# Substitutions in a minibinder against Leptospira TsaE

The target is the tRNA threonylcarbamoyladenosine biosynthesis protein TsaE from Leptospira.

Target sequence: MEPVFRNLKSEELDKPAEFLASIIRASLDRNLRPVFLFTGLMGAGKTTFTSRLVKKISPNANVNSPTYTLYNEYPIPQNEEKFYHFDLHRLKSSRDLEDLGFDEIWGKTGISIIEWWQVAREDLEILPLKIEAEFRFVSEEEREITFKSSDIFSIPDLGELWKESERLLL

Starting minibinder: SDDDYSVDVEVKVDEDKKILKVKVTAENDNGEQSVTQTYLLADDGDDDQEFDVPLNISIPSSDGGKLTVSIKVKVLVEHDN

The two are predicted to dock like this:
Amino acid sequence: MEPVFRNLKSEELDKPAEFLASIIRASLDRNLRPVFLFTGLMGAGKTTFTSRLVKKISPNANVNSPTYTLYNEYPIPQNEEKFYHFDLHRLKSSRDLEDLGFDEIWGKTGISIIEWWQVAREDLEILPLKIEAEFRFVSEEEREITFKSSDIFSIPDLGELWKESERLLL
Amino acid sequence: SDDDYSVDVEVKVDEDKKILKVKVTAENDNGEQSVTQTYLLADDGDDDQEFDVPLNISIPSSDGGKLTVSIKVKVLVEHDN
């Protein structure tokens, strides 16, 4: 299923954030390291949603708006993991990735939220647990978020959590 | 008691990876928090680069609330050839 959170005003992000936060918590409990692939135009709510999501897992975190950043790291207090928030829009091609050390992070440690991830598609598509979020601008006062993952249903407990979270939060 | 706190700023340039890392750690008697921001450097190195690095860090206060520390770091990366 591809749950769609519709009719979101910019302030109404708690339900979709809790949807992903529940998956993050369960993934960490199972020693899994998902990557989250965010797609959407500027102004579609990706950074605001990222701040809301990070705060559900790490309440003391202050998510800083990235100007010029490649990625930011935020500690997760419970288990010494980190949120990594990437913005890859400045990379011109997949060749630019080779020396940046992302292969030591993605799927290996922490939780990665990646904006403009398509430049790294080949590196990311081989990872065992990918969750996509598509942010769509509907109007000045309304956004939509669609979540997708083919990988999650190959992991029994997470697939069931996905379905239950969809039922509880939509 | 007083909510005295300390702040540490670490700046690292990795010339091989062409990245700048700025880490800010805030600490008081109730805890410690850190934030790290990583920036891409220009690949040719002929021009100087300037980075304005705004960071916010929250640490627990003794009354159960939060102390938020706002830091601005300016980093100039200069090249001598």

All structures, and all verdicts on whether a change strengthens, weakens or preserves binding, are computed rather than measured.

## Step 1: Lys17 to Ile, Leu40 to Glu

Per the model, changing Lys17 to Ile and Leu40 to Glu probably lowers affinity sharply. Originally, binder Lys17 rests against target Asp99 and binder Leu40 against target Leu100; the variant cannot be placed reliably. Removing a positive charge beside an acid and putting a negative one beside a leucine could both be costly. The starting design stays.

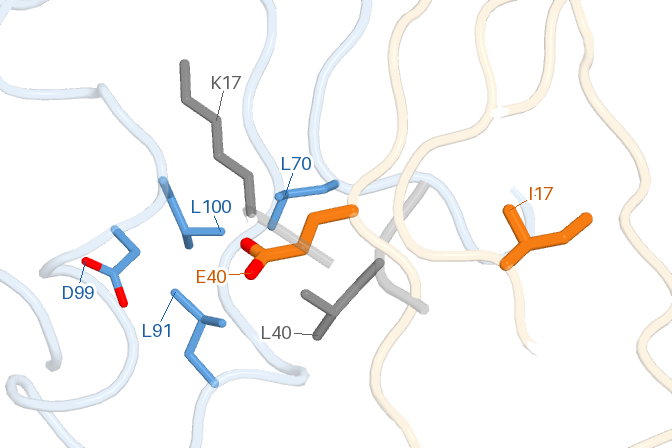
Leu40 to Glu and Lys17 to Ile laid onto the earlier pose, with old side chains gray, new ones orange and target residues, including Asp99 and Leu100, blue. Throughout, dashed lines are the polar contacts of just the one model drawn; the text follows the consensus of the predictions, so the two can differ.

## Step 2: Gln33 to Met, Ser62 to Ala

Changing Gln33 to Met and Ser62 to Ala makes for a better predicted binder. On the binder's third strand, Gln33 lies against target Asn60, whereas Met33 meets target Pro75, whose ring suits a flexible, nonpolar side chain. Binder loop position 62 has no lasting contact either way, so methionine is the likelier cause, though it is not tested alone. Both substitutions are carried forward.

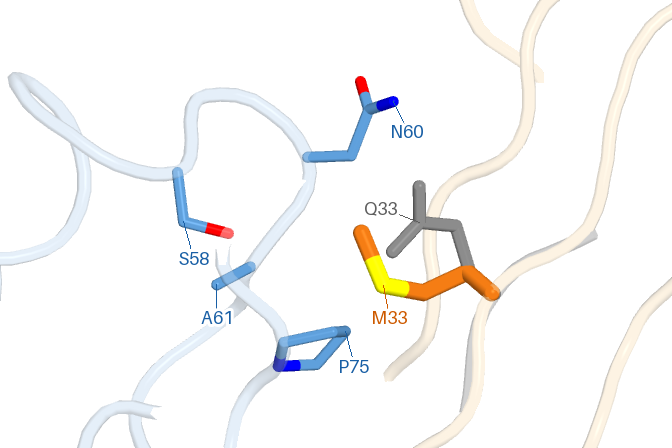
Gln33 to Met, with target Asn60, Ala61 and Pro75.

## Step 3: Lys17 to Leu, Lys21 to Arg, Thr38 to Lys, Lys66 to Gln

In simulations, the variant with Lys17 to Leu, Lys21 to Arg, Thr38 to Lys and Lys66 to Gln is predicted to bind far less favorably than the best design so far. All four original residues touch the target. Binder Thr38, for instance, forms backbone hydrogen bonds with target Leu70 and Tyr71. Losing its strand-favoring, beta-branched side chain may weaken that pairing, but without a dependable pose the cause is uncertain. Nothing is kept.

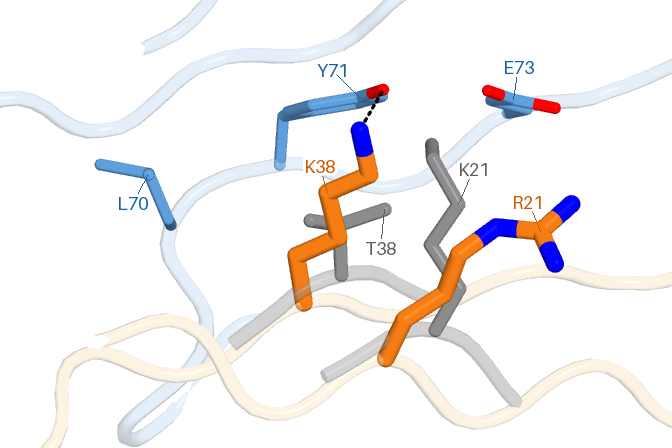
Thr38 to Lys and Lys21 to Arg, with target Leu70, Tyr71 and Glu73.

## Step 4: Lys17 to Tyr, Asn56 to Gln

With Lys17 to Tyr and Asn56 to Gln, the modelled complex seems about as tightly bound. Binder Tyr17 gives up contact with target Asp99 and Leu100, while Gln56 adds a backbone hydrogen bond to target Asn62. Binder Lys18 now reaches target Glu98 and Leu100, but binder Asp16 approaches the like charge of Asp99. Gains and losses may cancel, and neither substitution is kept.

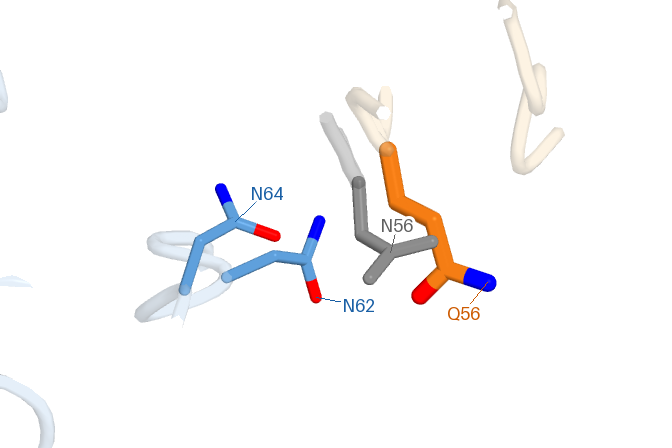
Asn56 to Gln, with target Asn62 and Asn64.

## Step 5: Lys17 to Val, Thr36 to Asn

Per the model, Lys17 to Val with Thr36 to Asn probably lowers affinity greatly. Binder Thr36 pairs its backbone with target Glu73, and the variant finds no convincing position. Since Lys17 is replaced without net loss in step 4, suspicion leans toward asparagine, a poorer strand former than threonine, although valine may contribute. Both are discarded.

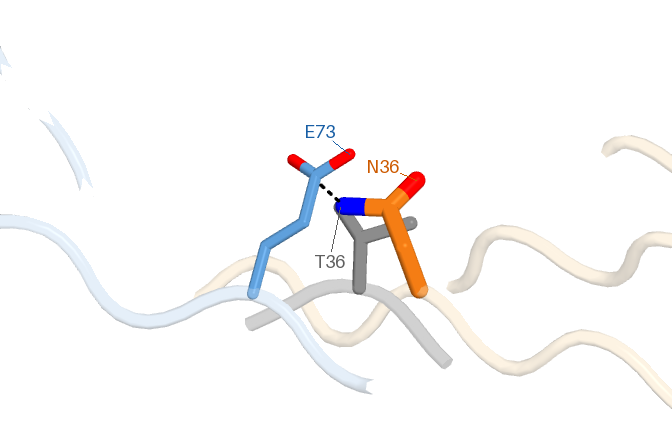
Thr36 to Asn, with target Glu73.

## Step 6: Ile19 to Tyr, Gln37 to Phe

Changing Ile19 to Tyr and Gln37 to Phe makes for a worse predicted binder. Both rings add contact: binder Tyr19 sits more fully against target Leu70 and Leu100, and Phe37 reaches target Val63 as well as Thr69 and Asn72. However, binder Lys17 leaves target Asp99, and binder Ser58 loses its hydrogen bond to target Asn62. The added bulk may disturb the wider fit. The pair is dropped.

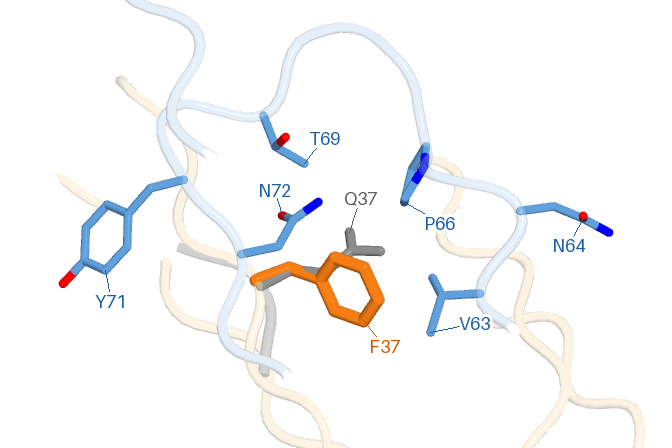
Gln37 to Phe, with target Val63, Thr69 and Asn72.

## Step 7: Gln37 to Tyr, Thr38 to Ser, Tyr39 to Gln, Ser58 to Tyr

In simulations, the variant with Gln37 to Tyr, Thr38 to Ser, Tyr39 to Gln and Ser58 to Tyr is computed to bind much less favorably. Binder residues 37 to 39 ordinarily run along target residues 68 to 72, and binder Ser58 bonds to target Asn62. The new contacts cannot be assigned, but altering both strands together plausibly spoils their fit. The best design so far stands.

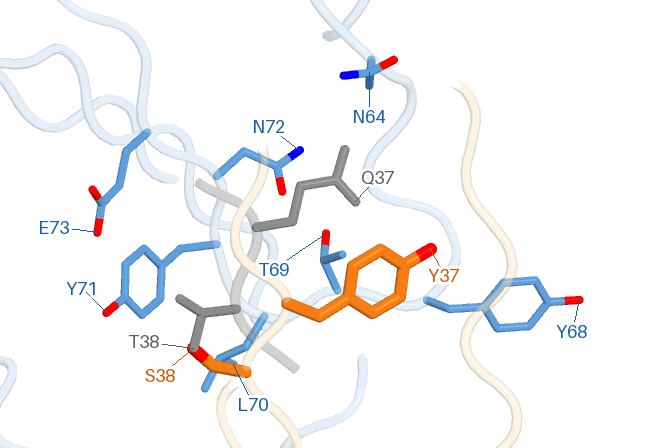
Thr38 to Ser and Gln37 to Tyr, with target Thr69, Leu70, Tyr71 and Asn72.

## Step 8: Ile57 to Val, Ser58 to Thr

With Ile57 to Val and Ser58 to Thr, the modelled complex seems about as tightly bound as before. On the binder's fourth strand, either residue at 57 only grazes target Asn62. Thr58 retains a hydroxyl and the hydrogen bond to Asn62, while also leaning on target Asn60. These conservative substitutions are not carried forward.

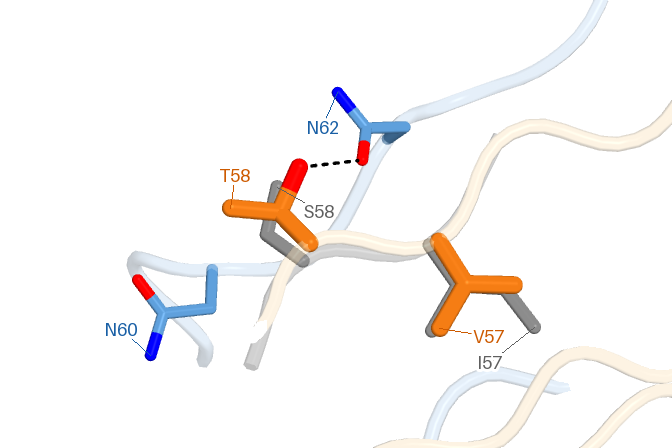
Ser58 to Thr and Ile57 to Val, with target Asn60 and Asn62.

## Step 9: Ser6 to Thr, Lys21 to Arg, Tyr39 to Gln, Ile57 to Phe

Per the model, combining Ser6 to Thr, Lys21 to Arg, Tyr39 to Gln and Ile57 to Phe probably boosts affinity. Binder Arg21 preserves lysine's hydrogen bond to target Tyr71 and salt bridge with Glu73. Gln39 keeps contact with target Tyr68 but leaves Thr69, Phe57 only brushes the target, and Thr6 makes no consistent contact.

The gains appear next door. Binder Gln37 now hydrogen bonds to target Thr69 and Asn72, and binder Ser58 trades its bond to target Asn62 for backbone pairing with Asn60. The strands may be settling into a better fit, though no single substitution can be credited. All four are kept.

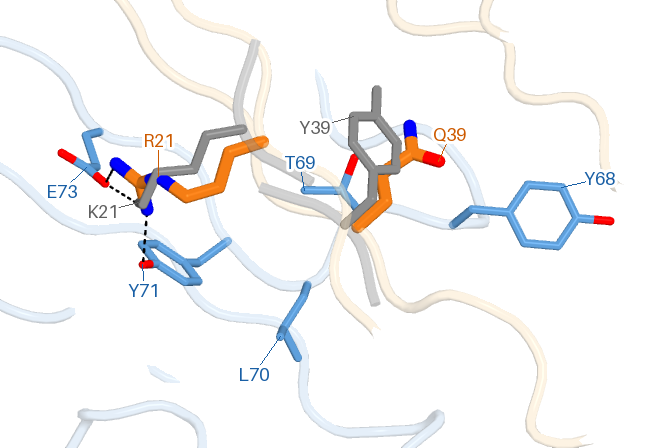
Tyr39 to Gln and Lys21 to Arg, with target Tyr68, Thr69, Tyr71 and Glu73.

## Step 10: Arg21 to Asn, Met33 to Leu

Changing Arg21 to Asn and Met33 to Leu makes for a far worse predicted binder. Short and neutral, binder Asn21 loses both the hydrogen bond to target Tyr71 and the salt bridge with Glu73, plausibly the main cost. Leu33 still touches target Asn60 and Pro75 but misses Ala61, which Met33 now reaches, and binder Pro54 leaves target Pro66. Arginine and methionine stay.

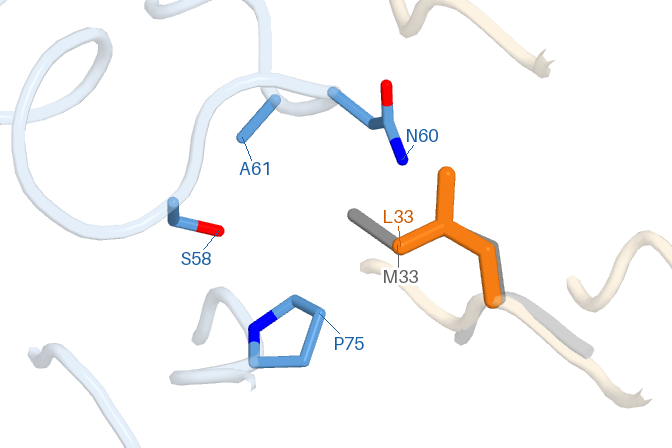
Met33 to Leu, with target Asn60, Ala61 and Pro75.

## Step 11: Thr36 to Ser, Gln37 to Leu

In simulations, the variant with Thr36 to Ser and Gln37 to Leu is predicted to bind far less favorably than the best design so far. No trustworthy complex emerges, so any explanation rests on chemistry. Leucine's side chain cannot replace glutamine's hydrogen bonds to target Thr69 and Asn72, and serine lacks threonine's branching. Neither is kept.

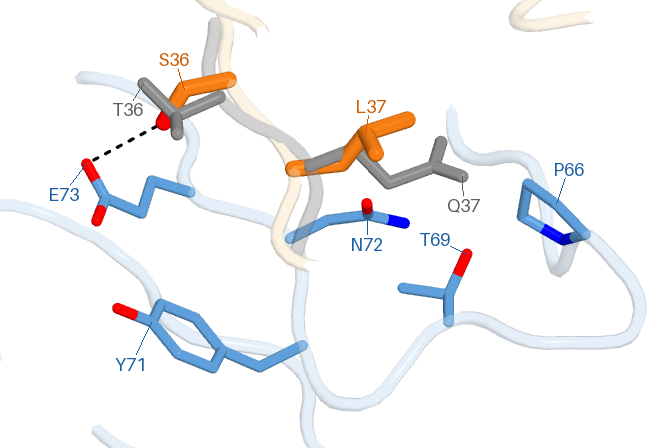
Gln37 to Leu and Thr36 to Ser, with target Thr69, Asn72 and Glu73.

## Step 12: Met33 to Leu, Thr36 to Tyr, Gln37 to Ile, Thr38 to Arg

With Met33 to Leu, Thr36 to Tyr, Gln37 to Ile and Thr38 to Arg, the modelled complex seems much more loosely bound. Both binder threonines that pair with the target backbone become bulky, and the amide between them disappears. Crowding and lost hydrogen bonds are plausible causes, but the variant's placement is too uncertain to tell. All four are discarded.

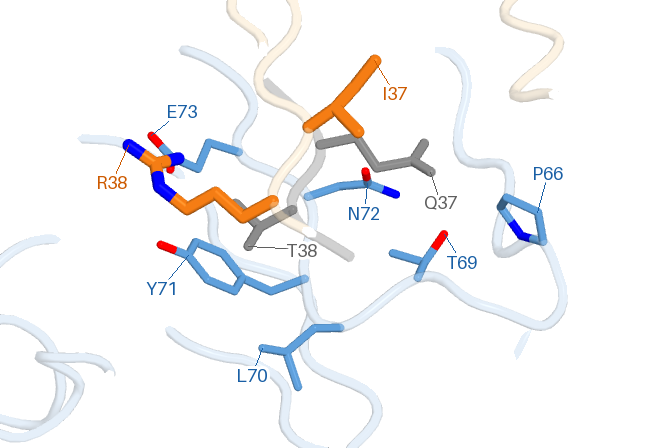
Thr38 to Arg and Gln37 to Ile laid onto the earlier pose, with target Thr69, Leu70, Tyr71 and Asn72.

## Step 13: Gln37 to Leu, Thr38 to Leu

Per the model, Gln37 to Leu with Thr38 to Leu probably lowers affinity steeply. The original pair engages target Thr69 through Asn72 by hydrogen bonds and close packing; the variant has no well-defined binding position. This stretch apparently needs a polar fit that extra hydrophobic surface cannot replace. The best design so far is unchanged.

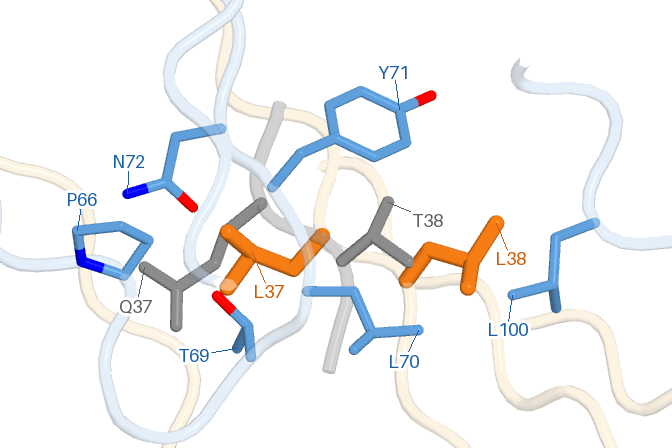
Thr38 to Leu and Gln37 to Leu, with target Thr69, Leu70, Tyr71 and Asn72.

## Step 14: Thr36 to Asn, Phe57 to Thr

Changing Thr36 to Asn and Phe57 to Thr makes for a much worse predicted binder. Yet binder Asn36 still pairs with target Glu73, and position 57 remains marginal. Elsewhere, binder Ser58 loses its backbone pairing with target Asn60 and binder Pro54 leaves target Pro66, while hydrogen bonds form to target Asn62 and Asn64. These mixed shifts do not explain so large a loss. The pair is dropped.

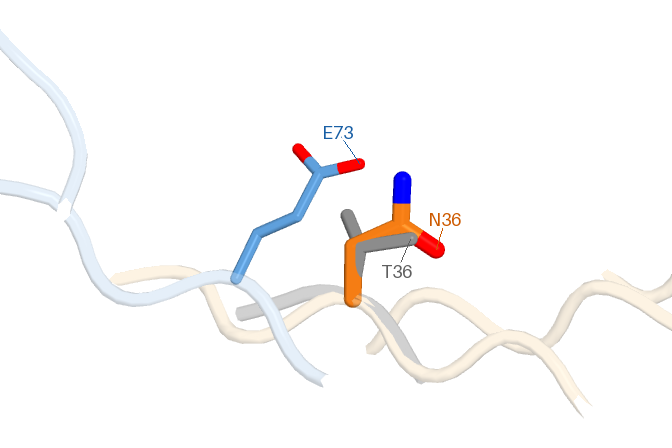
Thr36 to Asn, with target Glu73.

## Step 15: Ile19 to Asn, Arg21 to Asn, Gln37 to Asn, Pro54 to Arg

In simulations, the variant with Ile19 to Asn, Arg21 to Asn, Gln37 to Asn and Pro54 to Arg is predicted to bind less favorably. Binder Asn21 again forfeits the salt bridge with target Glu73. The shorter Asn37 still bonds to target Thr69 and Asn72 but no longer lies snugly against them, Arg54 loses contact with target Pro66, and position 19 stays peripheral. A new salt bridge from binder Lys17 to target Glu104 may soften the loss. None of the four is kept.

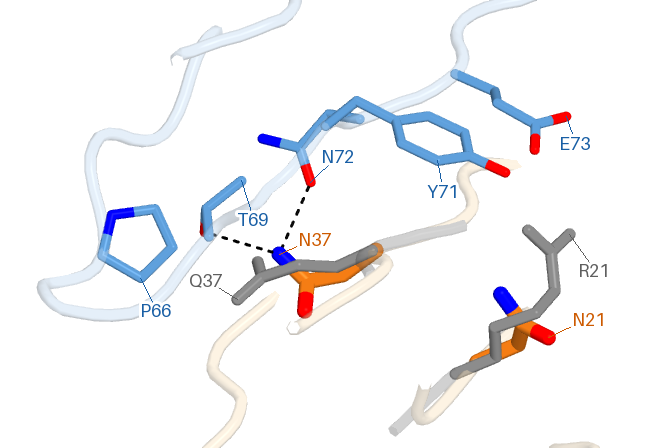
Gln37 to Asn and Arg21 to Asn, with target Thr69, Tyr71, Asn72 and Glu73.

## Step 16: Leu55 to Ile, Asn56 to Ser

With Leu55 to Ile and Asn56 to Ser, the modelled complex seems more tightly bound. Where binder Asn56 only skims target Asn62 and Asn64, Ser56 settles against Asn62, pairing backbones and adding a further hydrogen bond. Ile55 gains faint contact with target Asn64. Small serine may let the chains approach while branched isoleucine steadies the strand, but their effects are not separated. Both are kept.

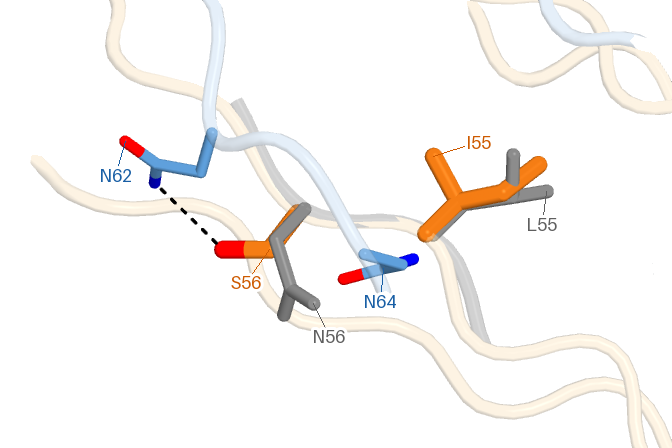
Asn56 to Ser and Leu55 to Ile, with target Asn62 and Asn64.

## The resulting design

The best design overall carries the substitutions of steps 2, 9 and 16. It is predicted to bind far better than the starting design, through a confidently modelled interface.

Final sequence: SDDDYTVDVEVKVDEDKKILRVKVTAENDNGEMSVTQTQLLADDGDDDQEFDVPISFSIPSADGGKLTVSIKVKVLVEHDN

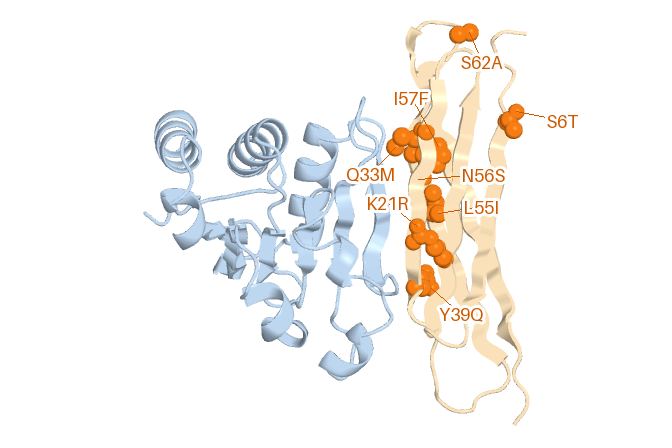
The whole final complex, with the target pale blue, the binder pale orange and side chains that differ from the start as orange spheres.

## What TsaE wants from a binder

The predictions favor a binder strand that pairs with target Leu70, Tyr71 and Glu73 through Thr36 and Thr38, with binder Gln37 offering an amide to target Thr69 and Asn72. Every variant altering this trio is predicted to fare worse, though always with more than one substitution. Binder position 21 appears to need a long, positive side chain, lysine or arginine, for target Tyr71 and Glu73.

Around this center, the favored design sets nonpolar Met33, Val35 and Leu40 against target Pro75, Tyr74 and Leu91 respectively. Small, polar binder Ser56 and Ser58 pair with the target loop at Asn62 and Asn60. The predictions argue against swapping Gln37 for hydrophobic or aromatic residues, replacing either flanking threonine, or making position 21 short and neutral.